The target was a DUF3077 domain-containing protein from Pseudomonas, or possibly one domain of it. Its site combined a proline-rich loop with neighbouring helices, and the binder was an antibody Fv.

Target sequence: MEITMKKMVPDPPTDLNSPRYTFPPHLPREQALLYAAKLMESLTKASDKYLNAKTDEAATSALDELARPTDLLAAVLIHLQNLERAR

Starting design: VH: EVQLVESGAEVKKPGSSVKVSCMASGGSFDYYFVSWVRQAPGQGLEWMGGIIPILEYINYAQKFQGRVTITADASTSTVYMELSSLRSEDTAVYYCARDSERHSSSSGSGGMDVWGQGTTVTVSS VL: QSALTQPASLSGSPGQSITISCSGSSSNGIGDYDVSWYQQHPGKAPKLIIYDDSKRPSGVSDRLSGSKSGTTASLTISGLQAEDEADYYCSSLDSSYKAVFGGGTKLTVL

Predicted starting complex, target first:
């Protein structure tokens, strides 16, 4: 599956074991879950923008909007995974 | 192309507070770690803290814990830094800086690649 | 006082290579966390010149290179030019996920 990419597209996403951002170990589980919910809402909004795009430029911009929430969500998920392993 | 525009210079008395704003134009702060970094005259760079605005996740440098408050208003793409109980040694240029879009495998910071022009705060009696 | 140690000043002649060191400890992140370098000309905001230990942002000359070994990071500037005269700062994260800067190095091109 290949998506047309331009120079303005962000760097490739990280895997869940090597996120671009790392939260401190003491971030509470409840706060991390709230962050995940906010980020999922942002991804839903960007997906809606993509589905409604009228031009290639708008579609590319909407795809570009997915990169940062995805990177942050990966960091939140890694943090939650680490909390689960520490239980 | 994102640009960061900071509020104007301030002259303050010891014991008062200052609130500096940093607005993004041509882009957004929402998903980026945005830092405040200060530089006293003839001195080096000193990180004060930062925020990821969409999350309101905040991290303060220990030296400033209790005196600094960093906030964001996502609707205006603006981040604020308020420093209280000002002293003469708080005289400095205060920069806002947005974190890089670059991947970093081991940190929450990929480097600060977009900087405001700096806000001079002078604390004098 | 800086958690990352840099020489206070260095000088070099045009065309030479110079290396600026940035030393920390495992608690100051250089061994565990990425290192960034900033260039600052007088009266200007800092400019990111190296991120992720060795990568250059778009528009930064390939005369500037970064490397890391153990708890020491290095910035090398080859083919020194007058415009390289500036202050240079390294930065990383400490073990509490707080950014730290080196004390800065004033580079003079003679």
């Amino acid at each position: 599956m290949e998506i047309t990419m331009k120079k303005m597209v962000p760097d490739p996403p990280t895997d869940l074991n090597s996120p671009r951002y790392t939260f401190p170990p003491h971030l509470p589980r409840e706060q991390a879950l709230l962050y995940a919910a906010k980020l999922m809402e942002s991804l839903t909004k960007a997906s809606d923008k993509y589905l409604n795009a009228k031009t290639d430029e708008a579609a590319t911009s909407a795809l570009d909007e997915l990169a940062r929430p995805t990177d942050l969500l990966a960091a939140v998920l890694i943090h939650l995974q680490n909390l689960e392993r520490a239980r | 192309e994102v640009q960061l525009v900071e509020s104007g210079a301030e002259v303050k008395k010891p014991g008062s507070s200052v609130k500096v704003s940093c607005m993004a134009s041509g882009g957004s702060f929402d998903y980026y770690f945005v830092s405040w970094v200060r530089q006293a005259p003839g001195q080096g760079l000193e990180w004060m803290g930062g925020i990821i605005p969409i999350l309101e996740y905040i991290n303060y440098a220990q030296k400033f814990q209790g005196r600094v408050t960093i906030t964001a208003d996502a609707s205006t793409s603006t981040v604020y830094m308020e420093l209280s109980s000002l002293r003469s040694e708080d005289t400095a240029v205060y920069y806002c800086a947005r974190d890089s879009e670059r991947h970093s495998s081991s940190s929450g910071s990929g480097g600060m690649d977009v900087w405001g022009q700096g806000t001079t705060v002078t604390v004098s009696s | 006082q800086s958690a990352l140690t840099q020489p206070a000043s260095l000088s070099g002649s045009p065309g030479q290579s110079i290396t600026i060191s940035c030393s920390g400890s495992s608690s100051n992140g250089i061994g565990d966390y990425d290192v960034s370098w900033y260039q600052q000309h007088p009266g200007k905001a800092p400019k990111l010149i190296i991120y992720d230990d060795s990568k250059r942002p778009s528009g930064v000359s390939d005369r500037l290179s970064g490397s890391k070994s153990g708890t020491t990071a290095s910035l090398t500037i080859s083919g020194l030019q007058a415009e390289d005269e500036a202050d240079y700062y390294c930065s990383s994260l400490d073990s509490s996920y707080k950014a730290v800067f080196g004390g800065g190095t004033k580079l003079t091109v003679l």

Every structure and binding outcome here was predicted by computation rather than measured. Binder residues carry VH or VL and are numbered sequentially along each chain, not by an antibody scheme; unprefixed residues are the target's. Each step edited the parent, the best design up to then.

The first step changed VH Tyr31 to Trp, VH Tyr32 to Met and VH His103 to Gln, and the binder was predicted to bind far worse. The original residues had met the helices, including Ser42 and Arg68, and loop residue Arg20. The variant could not be placed reliably, leaving the cause unresolved.

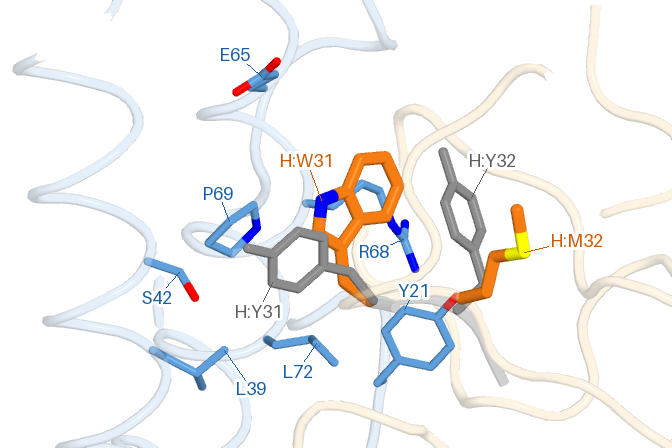
VH Tyr31 to Trp and VH Tyr32 to Met, laid onto the parent's pose near Ser42, Arg68 and Leu72, with old side chains gray, new ones orange and target residues blue. Throughout, dashed lines are the polar contacts of just the one model drawn; the text counts only contacts that most of the models share.

VH Ile54 to Phe, in CDR-H2, was predicted to strengthen binding. Isoleucine had only grazed Lys38, Ser42 and Leu72. As the binder repositioned, phenylalanine settled against Lys38, Leu39 and Ser42, with a hydrogen bond involving backbone to Lys38. The larger ring probably covered this helix face better, and the edit was kept.

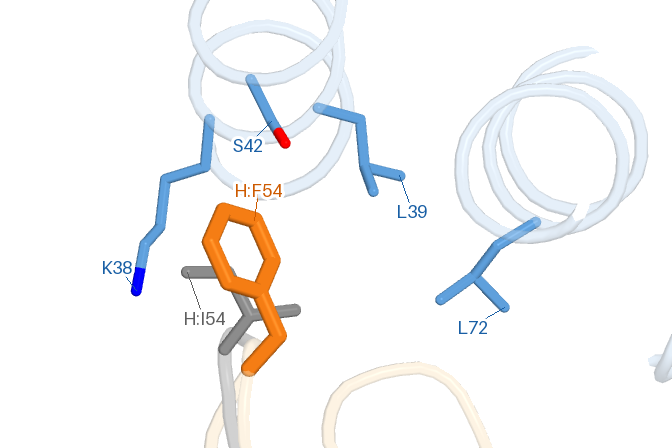
VH Ile54 to Phe beside Lys38, Leu39, Ser42 and Leu72.

The variant with VH Tyr32 to Phe, VH Leu55 to Thr and VH Ser106 to Ala was modelled as associating far less readily than the parent. Leucine had reached Phe23, Tyr35, Leu39 and Leu72, whereas the smaller, polar threonine retained only Tyr35. VH Ala106 lost serine's hydrogen bond to Thr22, while VH Phe32 stayed against Arg68. Either loss could have contributed.

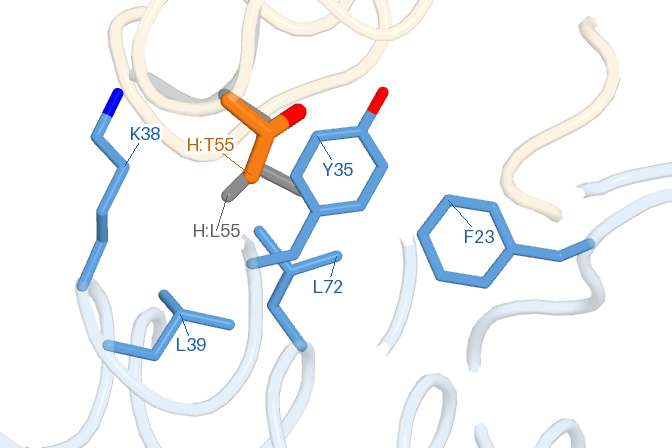
VH Leu55 to Thr beside Phe23, Tyr35, Leu39 and Leu72.

For VH Arg102 to Glu, VH Ser106 to Met and VL Tyr97 to Trp, the computed outcome was positive. Tryptophan extended tyrosine's contact with Pro24 and Pro25 to Thr22 and Phe23, as suits a broad ring against a proline-rich loop. VH Glu102 gave up a salt bridge to Asp71, and VH Met106 only brushed the loop. All three were carried forward, their individual shares unknown.

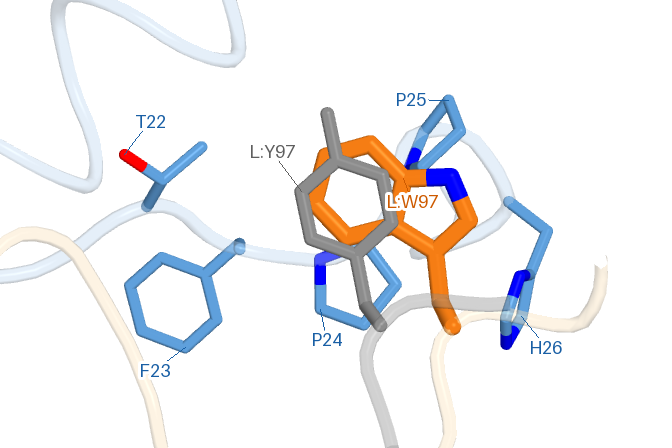
VL Tyr97 to Trp along the loop from Thr22 to His26.

With VH Phe29 to Leu, VH Ile52 to Phe and VL Gly29 to Ile in place, the binder was expected to bind better. VH Phe52 exchanged Phe23 for Tyr21 and retained Leu72; the other two positions had no lasting contact. In the altered pose, VH Glu101 formed a salt bridge with Arg68 and VH His103 hydrogen-bonded to Thr22. The gain may have come from this broader resettling, and all three edits were kept.

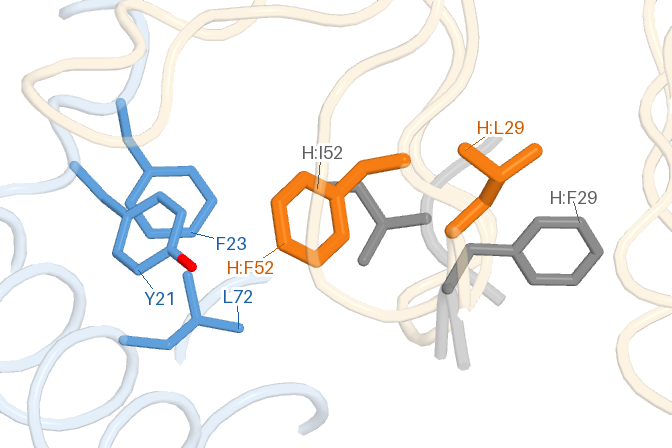
VH Ile52 to Phe and VH Phe29 to Leu, with Tyr21, Phe23 and Leu72.

VH Phe54 to Leu, VH Leu55 to Tyr and VL Tyr33 to Phe were together predicted to weaken binding. VH Leu54 no longer reached Ser42, and VH Tyr55 gained Leu39 but lost Phe23 and Leu72. VL position 33 stayed outside the interface. Moving the ring one position along apparently fitted less well, despite a new salt bridge from VH Glu56 to Lys38.

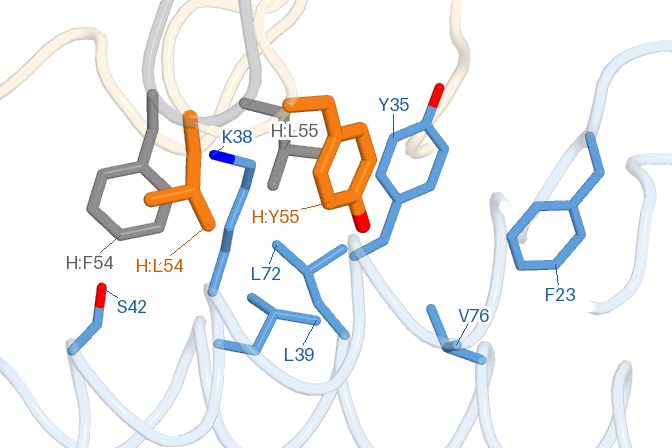
VH Leu55 to Tyr and VH Phe54 to Leu near Phe23, Tyr35, Ser42 and Leu72.

Combining VH Phe52 to Ile, VH Tyr57 to Phe and VH Ser104 to Lys gave a variant modelled as associating less readily. Both VH Ile52 and VH Lys104 lost contact with Tyr21, and the lysine also lost the backbone pairing with Thr22. These losses may have outweighed the new contacts of VH Phe57 with Phe23 and Tyr35.

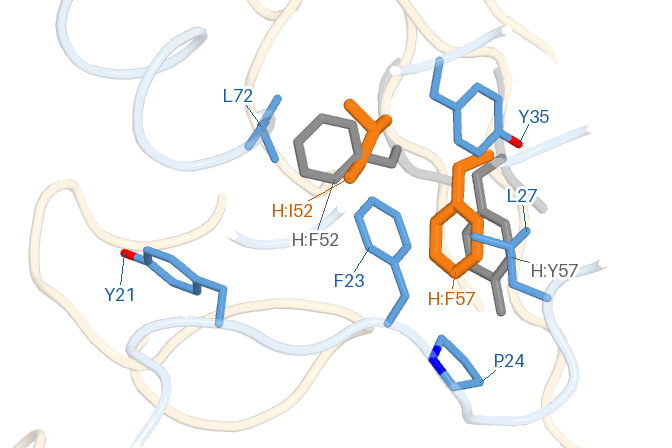
VH Tyr57 to Phe and VH Phe52 to Ile among Tyr21, Phe23, Pro24 and Tyr35.

Computed against the parent, VH Ser104 to Arg alone was strongly negative. Serine had lain against Tyr21, its backbone hydrogen-bonded to those of Arg20 and Thr22. Arginine lost the Arg20 pairing and brought positive charge close to Arg20 and Arg68. Repulsion and bulk probably outweighed its new hydrogen bond to Tyr21.

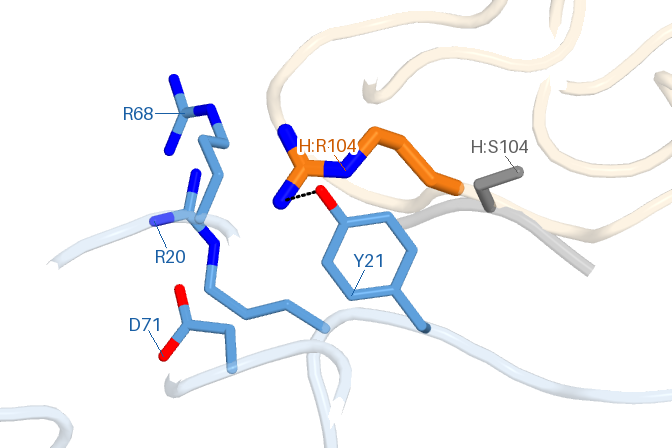
VH Ser104 to Arg beside Arg20, Tyr21, Arg68 and Asp71.

With VH Tyr31 to Asn, VH Glu101 to Phe and VL Trp97 to Gly, the binder was expected to bind far worse. The edits removed a ring against the helices, the acidic partner of Arg68 and a ring against the loop. No dependable bound structure emerged, so their effects could not be separated.

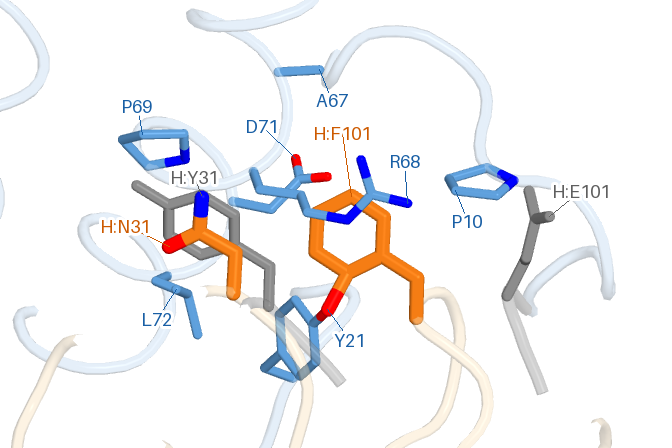
VH Tyr31 to Asn and VH Glu101 to Phe, with Tyr21, Arg68, Pro69 and Leu72.

VH Met106 to Ala was predicted to weaken binding greatly. In this parent, methionine lay across Tyr21, Phe23 and Pro24. Alanine retained side-chain packing only with Pro24, and new hydrogen bonds to Tyr21 and Thr22 did not compensate. This single edit suggested that nonpolar coverage of the loop mattered more than those bonds.

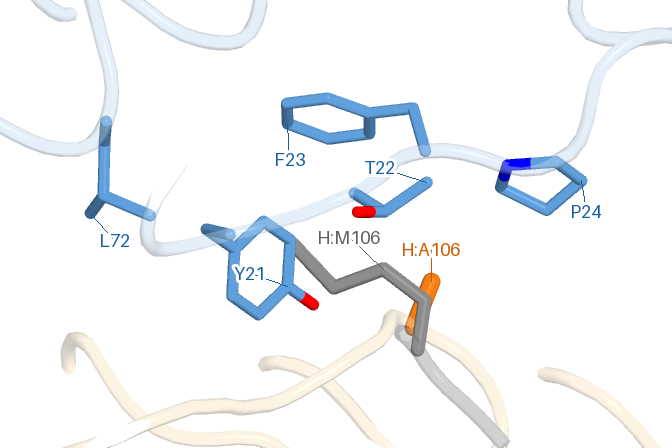
VH Met106 to Ala beside Tyr21, Thr22, Phe23 and Pro24.

The VL Asp32 to Ser variant was modelled as associating about as readily as the parent. Neither side chain engaged the target consistently, which probably explained why the charge was dispensable. The parent was retained.

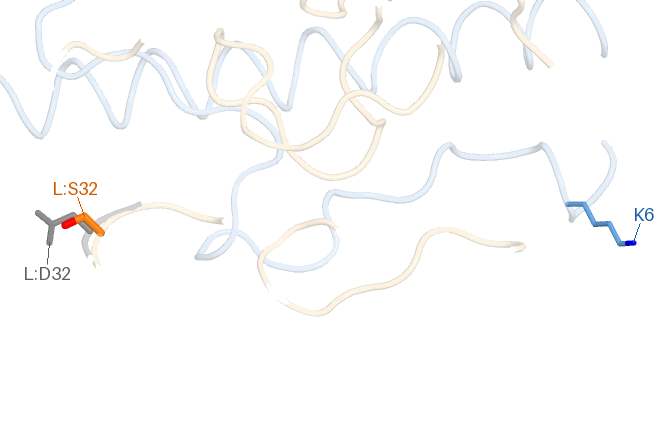
VL Asp32 to Ser, with Lys6.

For VL Lys55 to Tyr, the computed outcome was essentially flat. Lysine had only skimmed Asp15 and tyrosine found no stable partner, so this peripheral pairing seemed to contribute little. The edit was not kept.

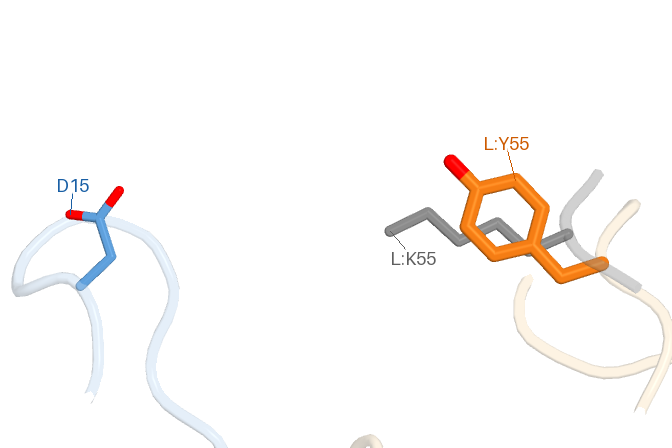
VL Lys55 to Tyr, with Asp15.

With VH Tyr31 to Asn, VH Leu55 to Ile and VL Gly31 to Gln, the binder was expected to bind far worse. Tyrosine had hydrogen-bonded to Tyr21 and Ser42 and rested against Arg68, Pro69 and Leu72; the shorter asparagine retained only Arg68. VH Ile55 traded Leu72 for Leu39, and VL Gln31 made no lasting contact. Losing the ring was the likeliest cause, though it was not isolated.

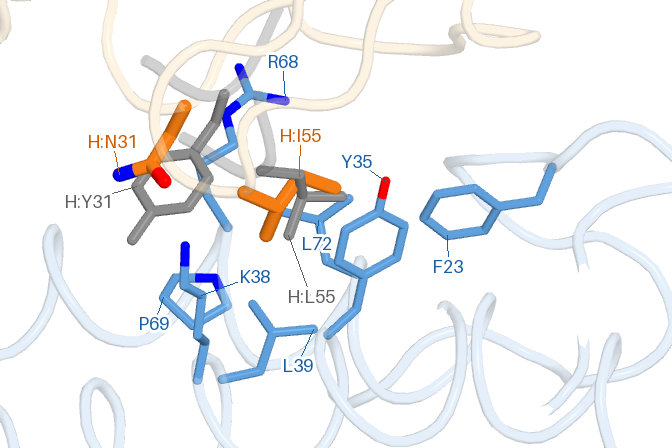
VH Tyr31 to Asn and VH Leu55 to Ile near Leu39, Arg68, Pro69 and Leu72.

VH Glu101 to Leu, VL Gly31 to Leu and VL Tyr33 to Phe were predicted to weaken binding. VH Leu101 touched Tyr21 and Arg68, but the Arg68 salt bridge and Arg20 hydrogen bond disappeared, and VH Tyr32 also left Arg68. With both VL positions outside the interface, the lost charge pairing seemed the best explanation.

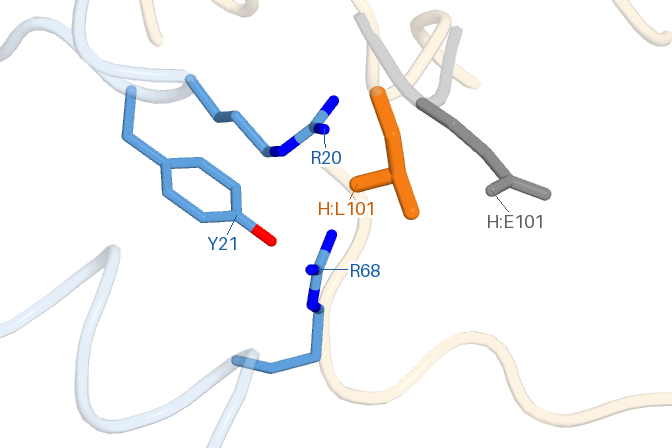
VH Glu101 to Leu beside Arg20, Tyr21 and Arg68.

The VH Tyr57 to Leu variant was modelled as associating about as readily as the parent. Leucine exchanged Pro24 for Phe23 and Tyr35, while VH Leu55 lost Leu72. The changes in nonpolar contact apparently balanced, and the parent stood.

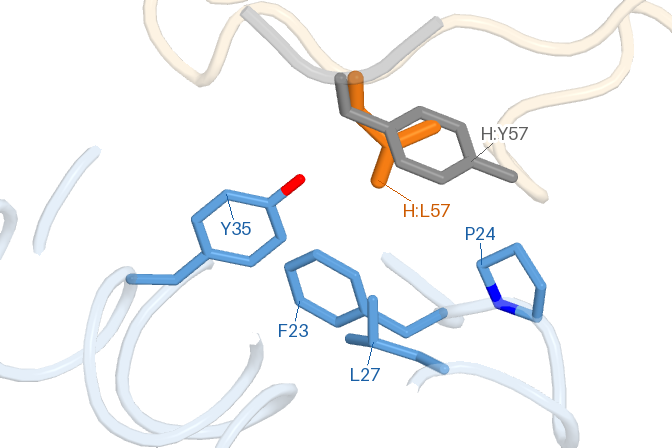
VH Tyr57 to Leu among Phe23, Pro24, Leu27 and Tyr35.

For VH Leu55 to Met, VH Ser104 to Lys and VL Asp32 to Leu, the computed outcome was strongly negative. VH Lys104 formed a salt bridge with Asp71, but approached the like-charged Arg68 and lost the backbone pairing with Arg20. VH Met55 exchanged Phe23 for Leu39, and VL Leu32 remained uninvolved. As before, a long basic residue at VH 104 appeared to disturb the fit to the loop.

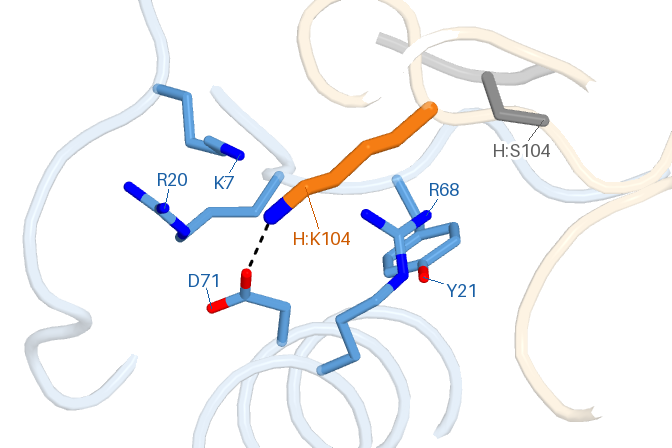
VH Ser104 to Lys beside Arg20, Tyr21, Arg68 and Asp71.

The best design came from the fifth step. It carried VH Leu29, Phe52, Phe54, Glu102 and Met106 with VL Ile29 and Trp97, and was predicted to bind far better than the start, with a confidently modelled interface.

Final design: VH: EVQLVESGAEVKKPGSSVKVSCMASGGSLDYYFVSWVRQAPGQGLEWMGGIFPFLEYINYAQKFQGRVTITADASTSTVYMELSSLRSEDTAVYYCARDSEEHSSMSGSGGMDVWGQGTTVTVSS VL: QSALTQPASLSGSPGQSITISCSGSSSNIIGDYDVSWYQQHPGKAPKLIIYDDSKRPSGVSDRLSGSKSGTTASLTISGLQAEDEADYYCSSLDSSWKAVFGGGTKLTVL

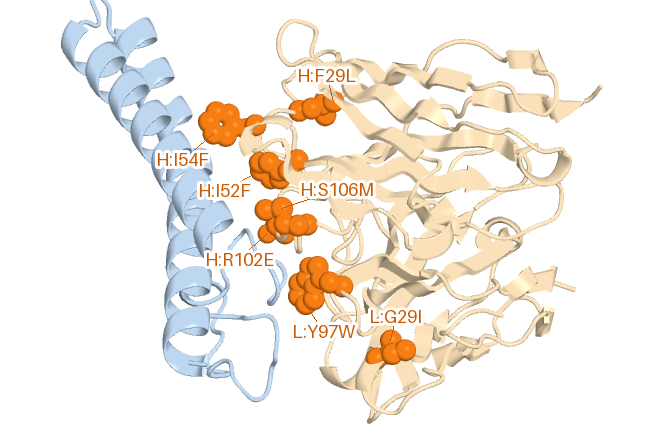
The whole final complex, with the target pale blue, the binder pale orange and side chains that differ from the start as orange spheres.

Overall, the predictions favored broad nonpolar coverage of both helices and loop. Single edits supported an aromatic ring at VH 54, against Lys38, Leu39 and Ser42, and a long nonpolar side chain at VH 106, across Tyr21, Phe23 and Pro24. They also favored small, neutral serine over arginine at VH 104, where the backbone paired with Arg20 and Thr22.

Combined edits pointed less certainly to tyrosines at VH 31 and VH 32 around Arg68, phenylalanine at VH 52 between Tyr21 and Leu72, leucine at VH 55, tryptophan at VL 97 along the prolines, and an acid at VH 101 facing Arg68. VH 57, VL 32 and VL 55 tolerated the replacements tested alone. The predictions argued against basic residues at VH 104, shrinking the main nonpolar side chains, and giving up their packing for extra hydrogen bonds.